# Refining a nanobody against an IrrE N-terminal-like domain

The target is an IrrE N-terminal-like domain-containing protein, and the sequence used here may be just one domain of it. Its binding site combines an exposed strand with neighbouring helices and loops. The binder is a 120-residue nanobody whose CDR3 loop runs along that strand, pairing with it backbone to backbone.

Target sequence: MKLREIKYKNKVIKVKFKDIEDYAVYHYNDNLLTIRKGLTKRILGRTLFHEIFHIIMTLNDFKVAPHGEERVAELTEEYYSILLNNKILRNTIIRCFKV

Starting nanobody: QVQLQESGGGLVQPGGSLRLSCTASESILNFDEIGWYRQISGKERELVARIRVGSGAIDYSDSVKGRFTITRDNTKNTVYLQMNSLKRGDTAVYYCNALKKYGQSVLEIWGQGTQVTVSS

Modelled complex:
């Protein structure tokens, strides 16, 4: 199954895989995320995780001091790892926010 | 909103000068690269000039070296392109472009473009 779009609030971000130099490019004006073809699963997963964080920051016009945004992205990955490794916690949170 | 707004385009005769401005909705210091690209009708966008914000290094395309100068005013969040000795081949839509780099990933932002027409 191939990732084709990401939904966030009332926006739909298109996803395309291309031969590019960077691992990923978020084209702000086009609501388009371009990802390098041929990334390993581990690199693809980490790339998507960090890109989603940066897209969220950008779309909410949230500005941080230099070097701070990437550090917060790393902490967000740690937060997600807690959810992955703690099923009861994850399911409890989902139950509380599911409509 | 993250925005880049260009101004200063127009009609000019060969040999003339124009100054383009690009004002960002945030500090220039928040970007890793900022500069100018142009699109000549029927062609792909091409680099004109860019500043690497951290080092201050500047790159010019060979076609504009010695005629165009990129500068910045951090207090106004603005980057300028001074275009001198304009030629008919400089006719294009000029776009401001900015990049934020996150390791191996990039956020890319474009302005809407400003038309420069060099014609007698």
């Amino acid at each position: 199954m191939k990732l084709r779009e990401i939904k966030y609030k009332n926006k739909v971000i298109k996803v395309k895989f291309k031969d590019i130099e960077d691992y990923a490019v978020y084209h702000y004006n086009d609501n388009l995320l371009t990802i390098r073809k041929g990334l390993t699963k581990r690199i693809l997963g980490r790339t998507l995780f960090h890109e989603i964080f940066h897209i969220i920051m950008t779309l909410n016009d949230f500005k941080v001091a230099p070097h701070g945004e990437e550090r917060v992205a790393e902490l967000t990955e740690e937060y997600y790892s807690i959810l992955l490794n703690n099923k009861i916690l994850r399911n409890t949170i989902i139950r509380c926010f599911k409509v | 909103q993250v925005q880049l707004q260009e101004s200063g385009g127009g009609l000019v005769q060969p040999g003339g000068s124009l100054r383009l401005s690009c004002t960002a909705s945030e500090s220039i210091l928040n970007f890793d690269e900022i500069g100018w690209y142009r699109q000549i009708s029927g062609k792909e966008r091409e680099l004109v000039a860019r500043i690497r914000v951290g080092s201050g290094a500047i790159d010019y395309s060979d076609s504009v070296k010695g005629r165009f100068t990129i500068t910045r005013d951090n207090t106004k969040n603005t980057v300028y392109l001074q275009m001198n000795s304009l030629k008919r081949g400089d006719t294009a839509v000029y776009y401001c472009n900015a990049l934020k780099k996150y390791g191996q990933s990039v956020l890319e932002i474009w302005g809407q473009g400003t038309q420069v027409t060099v014609s007698s």

Residues are numbered sequentially along each chain, not by an antibody convention. All structures and effects described here come from comparing computed models, not from measurement. Each round makes substitutions in the nanobody and compares the result with the reference, the best design up to that point.

## Round 1: Y102N and S105G

In CDR3, Y102 lies against the target's H54 and E69 and hydrogen-bonds to E69. S105 touches target A24 and hydrogen-bonds to E51. Together, Y102N and S105G are predicted to weaken binding, so the starting design remains the reference.

N102 keeps only the H54 contact, and G105 bonds to E51 through its backbone. Lost side-chain surface probably explains the drop, though the two effects cannot be separated.

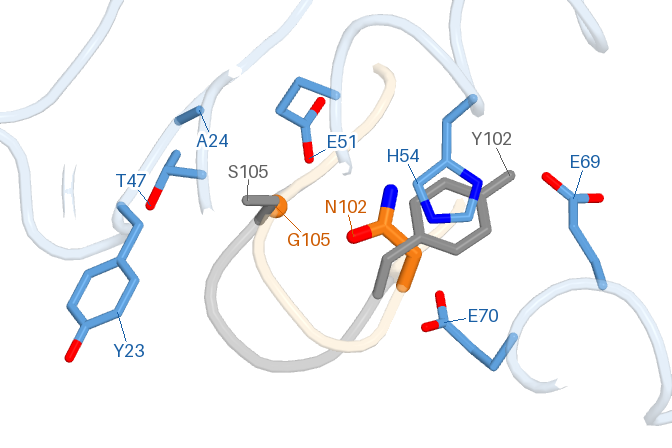
Y102N and S105G near target A24, E51, H54 and E69, with old side chains in gray, new ones in orange and target residues in blue. Only one of the repeated predictions is pictured each time, with dashes for its possible hydrogen bonds; some don't hold up in repeat predictions, and the text doesn't count them.

## Round 2: L107Y

L107 in CDR3 rests against the target's Y26 and T58. The L107Y form is predicted to grip far less tightly and is dropped.

The model finds no reliable placement for this binder. The space between the target's strand and helix may be too tight for a long, rigid ring.

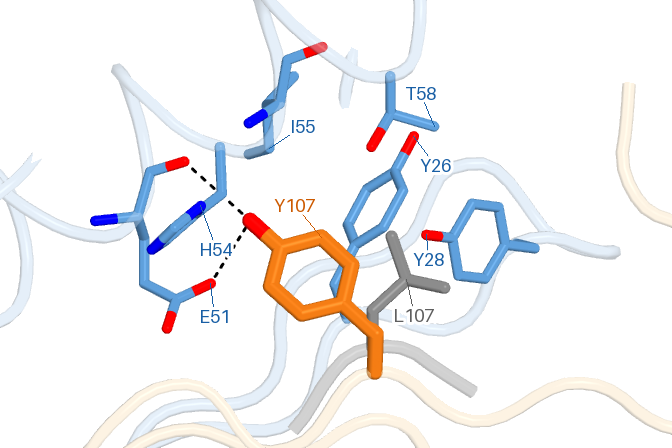
L107Y with target Y26, H54, I55 and T58.

## Round 3: S105Y

S105Y replaces the small serine beside the target's A24 and E51. Predicted binding is better, and the variant becomes the reference.

Y105 gives up the serine's hydrogen bond but reaches target Y23, T47, H50 and E70. Binder Q104 also gains a backbone bond to target A24, and binder L107 meets target H54. The ring appears to fill room that serine leaves empty.

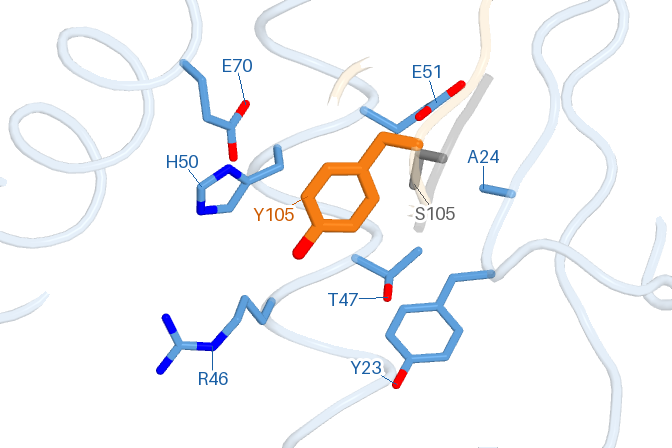
S105Y with target Y23, T47, H50, E51 and E70.

## Round 4: Y102W

Y102 now touches the target's H54, E69 and E70, still hydrogen-bonding to E69. Y102W enhances modelled binding and is carried forward.

W102 touches the same residues without the hydrogen bond, while binder L107 loses its contact with target H54. A broad aromatic face seems to matter more here than the hydroxyl.

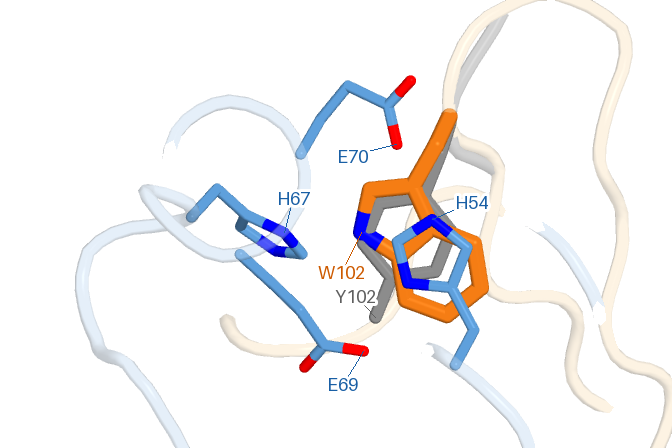
Y102W with target H54, E69 and E70.

## Round 5: V106I

V106 sits in the paired stretch of CDR3. Its backbone bonds to the target's A24 and Y26, and it touches D22 and V25. Relative to the reference, V106I reduces predicted binding and is set aside.

I106 keeps the same partners, so the contacts do not explain the loss.

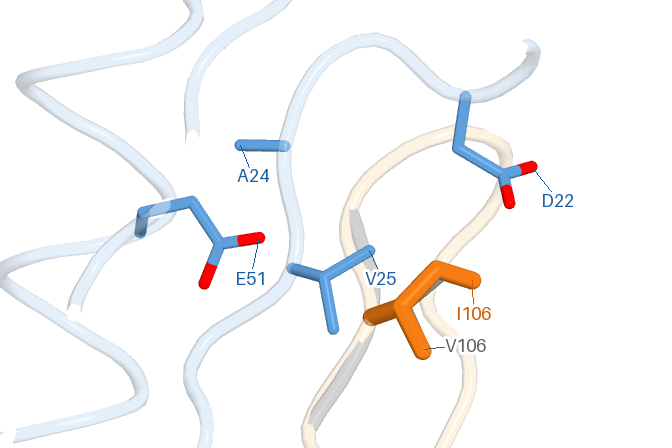
V106I with target D22, A24 and V25.

## Round 6: N30Y

N30 in CDR1 only grazes the target's K63. The N30Y variant is expected to associate less readily, leaving the reference unchanged.

Y30 finds no lasting partner. Elsewhere, binder E26 gains a salt bridge to target K63 and binder V2 loses a backbone bond to target Y28. These mixed shifts offer no clear cause.

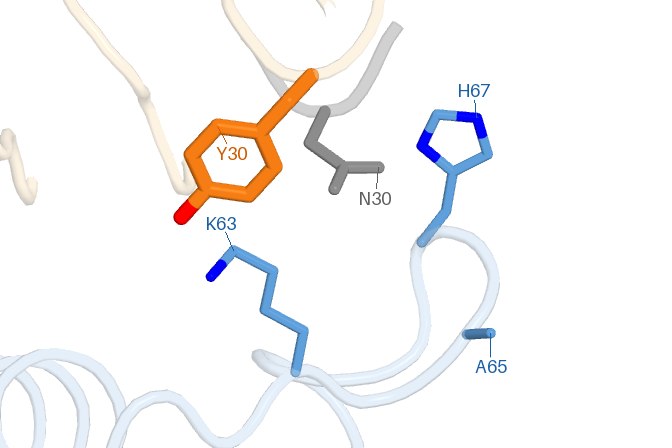
N30Y with target K63, A65 and H67.

## Round 7: V106I and E108Y

V106I, beside the target's D22 and V25, is now joined by E108Y. E108 in CDR3 pairs its backbone with target Y26 and Y28 and hydrogen-bonds to H27. The combination is predicted to weaken binding greatly and is not kept.

No dependable complex emerges. Since V106I alone costs less, E108Y probably adds to the damage.

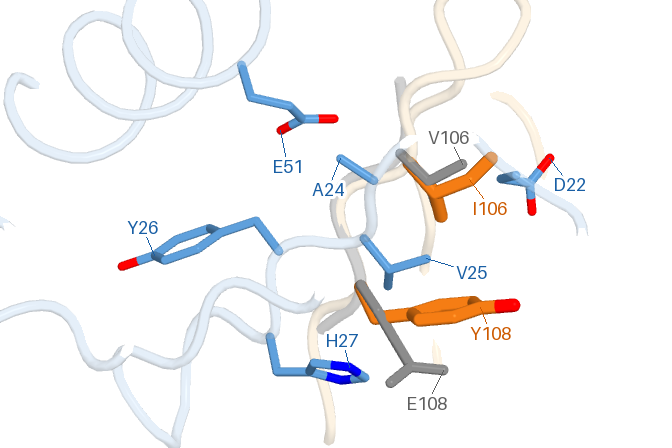
V106I and E108Y with target D22, V25, Y26 and H27.

## Round 8: W102Y and E108S

W102Y restores tyrosine against the target's H54, E69 and E70, while E108S shortens the side chain bonded to target H27. This form is modelled as gripping far less tightly, and the reference stands.

Its position on the target is uncertain. Tyrosine at 102 supports a defined complex in earlier designs, so suspicion falls on E108S, although it is not tested alone.

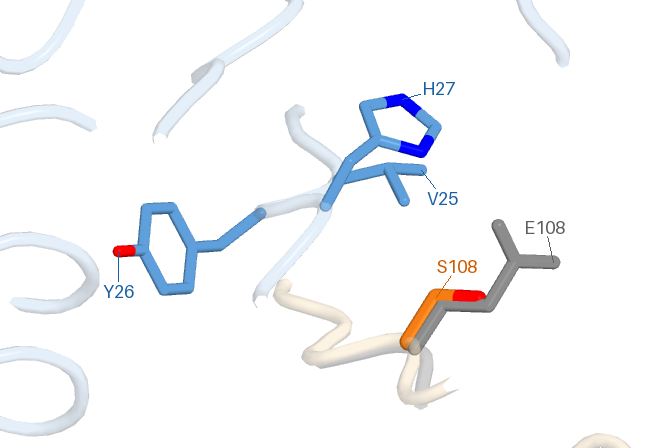
E108S with target V25, Y26 and H27.

## Round 9: L29F and D32Y

Neither L29 nor D32, both in CDR1, has a steady contact with the target. With L29F and D32Y, predicted binding is better, and both enter the reference.

F29 merely brushes target P66, and Y32 has no steady partner. The gains appear elsewhere: binder S25 makes a backbone bond to target K63, binder K101 forms a salt bridge with target D22, and binder W102 reaches target P66. The pair may act indirectly by settling the loops, and neither can be credited alone.

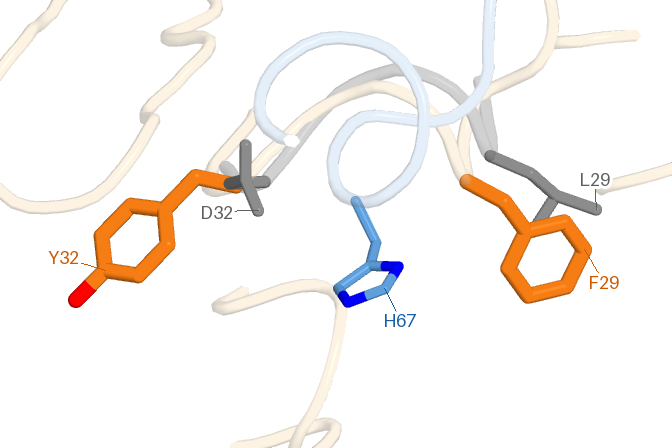
L29F and D32Y with target H67.

## Round 10: Y105H and V106L

Y105 lies against the target's T47, H50 and E70, and V106 against D22 and V25. Y105H with V106L diminishes computed binding, so neither is retained.

H105 touches target Y23, T47 and H50 but no longer E70, while L106 keeps valine's partners. The smaller ring may fill its space less well, or leucine may suit the strand less than valine does.

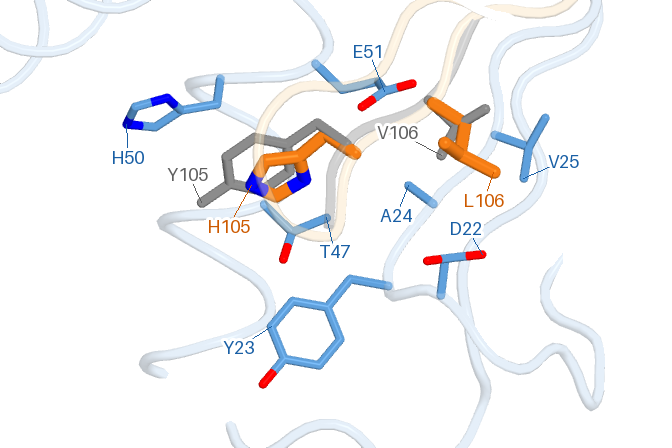
Y105H and V106L with target D22, Y23, V25, T47 and H50.

## Round 11: Y105W and L107I

Y105W changes the ring facing the target's T47, H50 and E70, and L107I reshapes the side chain on target Y26 and T58. The variant improves predicted binding and becomes the reference.

W105 keeps those partners, adds target R46 and hydrogen-bonds to T47. I107 holds target Y26 and trades T58 for H54 and I55. Framework residue Q3 also engages target Y28 and D61. Both new side chains plausibly fit the helices better, but their contributions are not isolated.

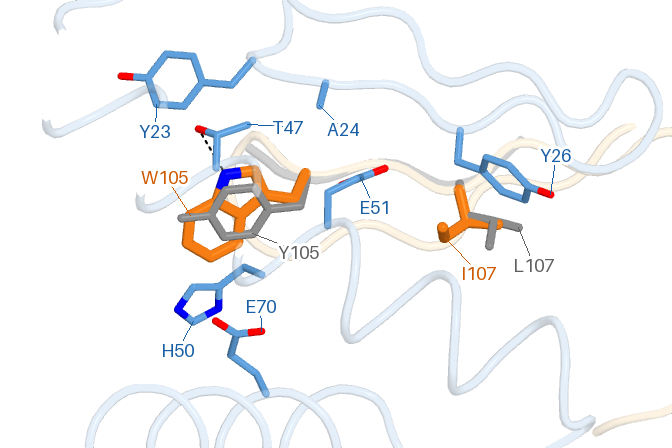
Y105W and L107I with target Y26, T47, H50 and E70.

## Round 12: I109G

I109, at the end of CDR3, leans on the target's Y28. The I109G variant is expected to associate less readily and is discarded.

G109 makes only faint contact with target Y28 and N29. Removing the side chain probably uncovers the tyrosine ring and may loosen the end of the paired strand.

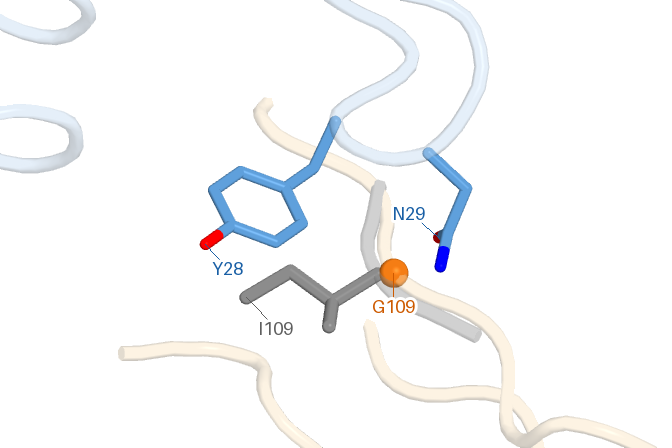
I109G with target Y28 and N29.

## Round 13: V106Y

Besides pairing with the strand and touching the target's D22 and V25, V106 now makes a backbone bond to target E51. V106Y is predicted to weaken binding sharply and is not adopted.

Y106 keeps the strand contacts but loses the E51 bond, and binder Q104 leaves target D22. Isoleucine also fares worse here, suggesting that extra bulk disturbs how the loop sits.

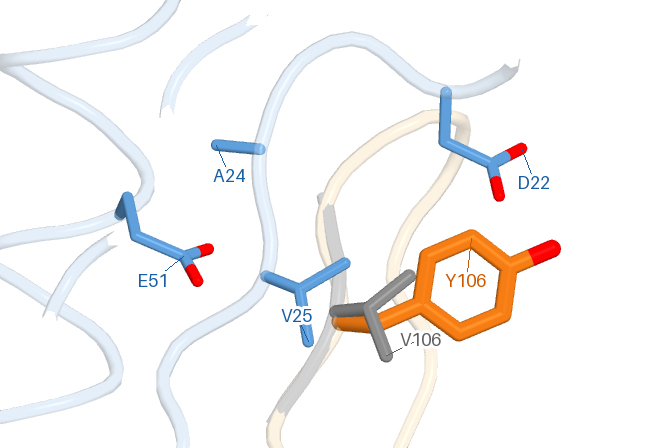
V106Y with target D22, A24, V25 and E51.

## Round 14: K101N

K101 in CDR3 forms a salt bridge with the target's D22. The K101N form is predicted to grip less tightly, so lysine stays.

N101 has no stable target contact. Asparagine is shorter and uncharged, and the missing charge pair is the likely cost.

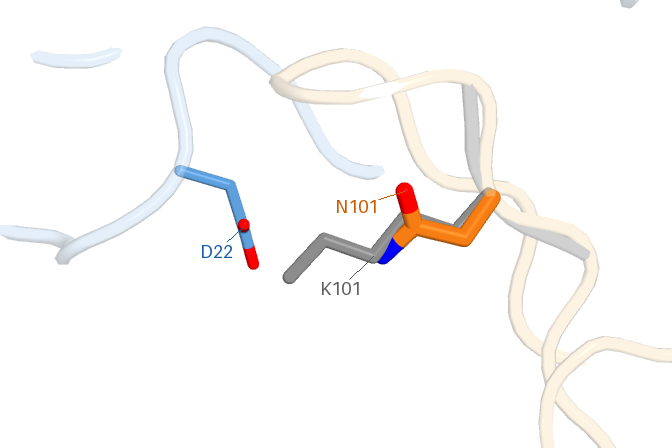
K101N with target D22.

## Round 15: W105S

W105S returns the original serine to the position where tryptophan meets the target's R46, T47, H50 and E70. Predicted binding is far worse, and tryptophan is retained.

S105 offers only a hydrogen bond to target E51. This single substitution supports the view that filling the space matters much more than that bond.

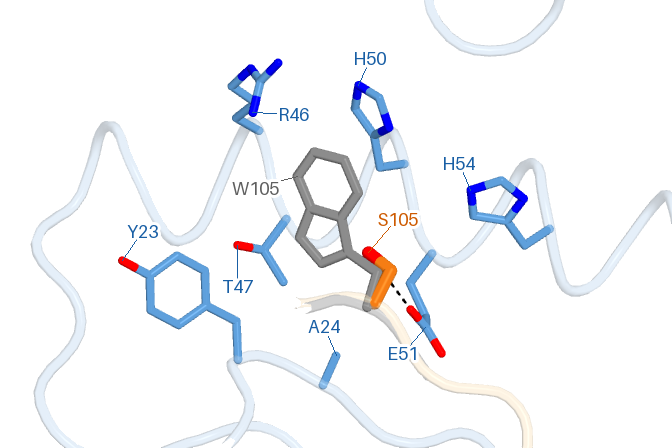
W105S with target R46, T47, H50 and E51.

## Round 16: N30W and E108G

N30 now rests on the target's P66, and E108 still bonds to target H27. N30W with E108G greatly diminishes modelled binding, and the reference holds.

W30 spreads across target K63, V64, A65 and P66, so more contact is no guarantee of improvement. G108 keeps the backbone pairing but loses the H27 bond, and binder W105 parts from target E70. Losing the glutamate is a plausible cause, though either substitution could contribute.

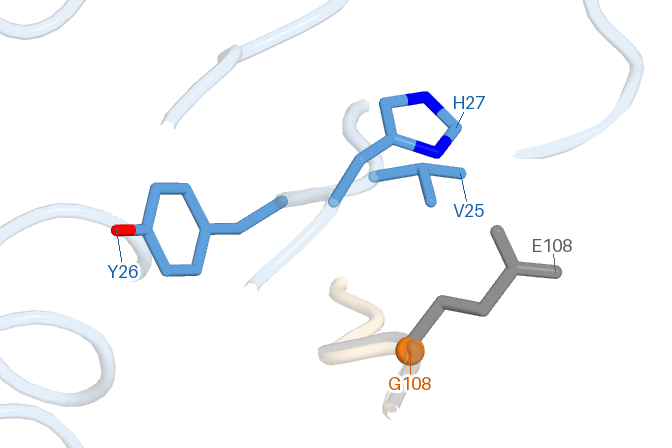
E108G with target V25, Y26 and H27.

## Round 17: W102T and V106Y

W102 covers the target's H54, P66, E69 and E70 and hydrogen-bonds to the P66 backbone. V106 lies along the target strand. Combining W102T with V106Y sharply reduces predicted binding, and both are dropped.

The model cannot place this binder with confidence. V106Y is already very costly alone, so threonine's share is unknown.

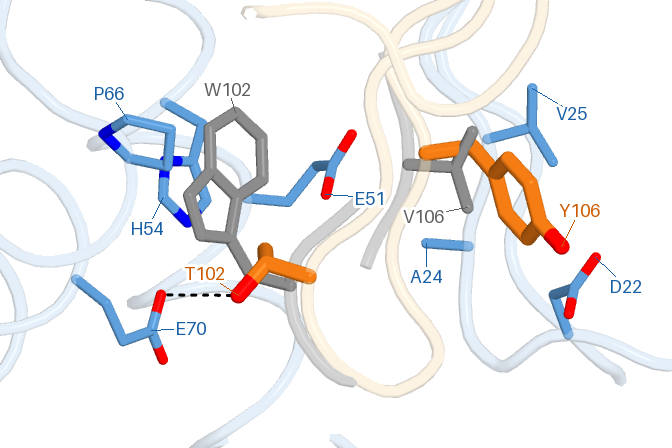
W102T and V106Y with target D22, V25, H54, P66 and E70.

## Round 18: E108Y

E108Y alone replaces the glutamate that bonds to the target's H27 and pairs with its Y26 and Y28. The variant is expected to associate far less readily and is not kept.

Y108 preserves the backbone pairing and touches target V25, but the H27 bond disappears. Every replacement tried at 108 belongs to a much poorer design, which points to that side-chain bond as important.

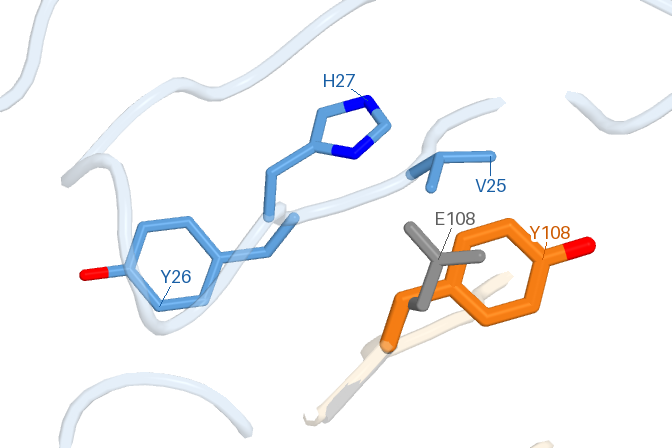
E108Y with target V25, Y26 and H27.

## The resulting design

The best design is the reference from round 11, carrying L29F, D32Y, Y102W, S105W and L107I. It is predicted to bind far better than the starting nanobody, with a confidently modelled interface.

Final nanobody: QVQLQESGGGLVQPGGSLRLSCTASESIFNFYEIGWYRQISGKERELVARIRVGSGAIDYSDSVKGRFTITRDNTKNTVYLQMNSLKRGDTAVYYCNALKKWGQWVIEIWGQGTQVTVSS

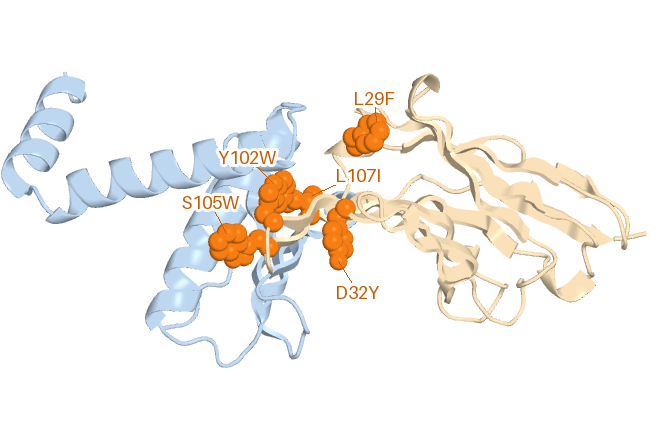
The whole final complex, with the target in pale blue, the binder in pale orange and side chains that differ from the start as orange spheres.

## What this target wants

The predictions favor a CDR3 whose positions 104, 106 and 108 pair with the target backbone from Y23 to Y28, flanked by large aromatic side chains. Tryptophan is the best residue tried both at binder 105, against target R46, T47, H50 and E70, and at binder 102, against target H54, P66, E69 and E70.

Along the paired strand, the models prefer aliphatic residues: valine at 106, isoleucine or leucine at 107, and isoleucine at 109 to cover target Y28. They also favor glutamate at 108 for target H27 and lysine at 101 for target D22. In CDR1, F29 and Y32 help as a pair, apparently indirectly.

The predictions argue against tyrosine at 106, 107 or 108, even modest enlargement of V106, shrinking 105 or 109, and giving up E108 or K101. Aromatic residues at 30 bring no predicted benefit in the designs tried.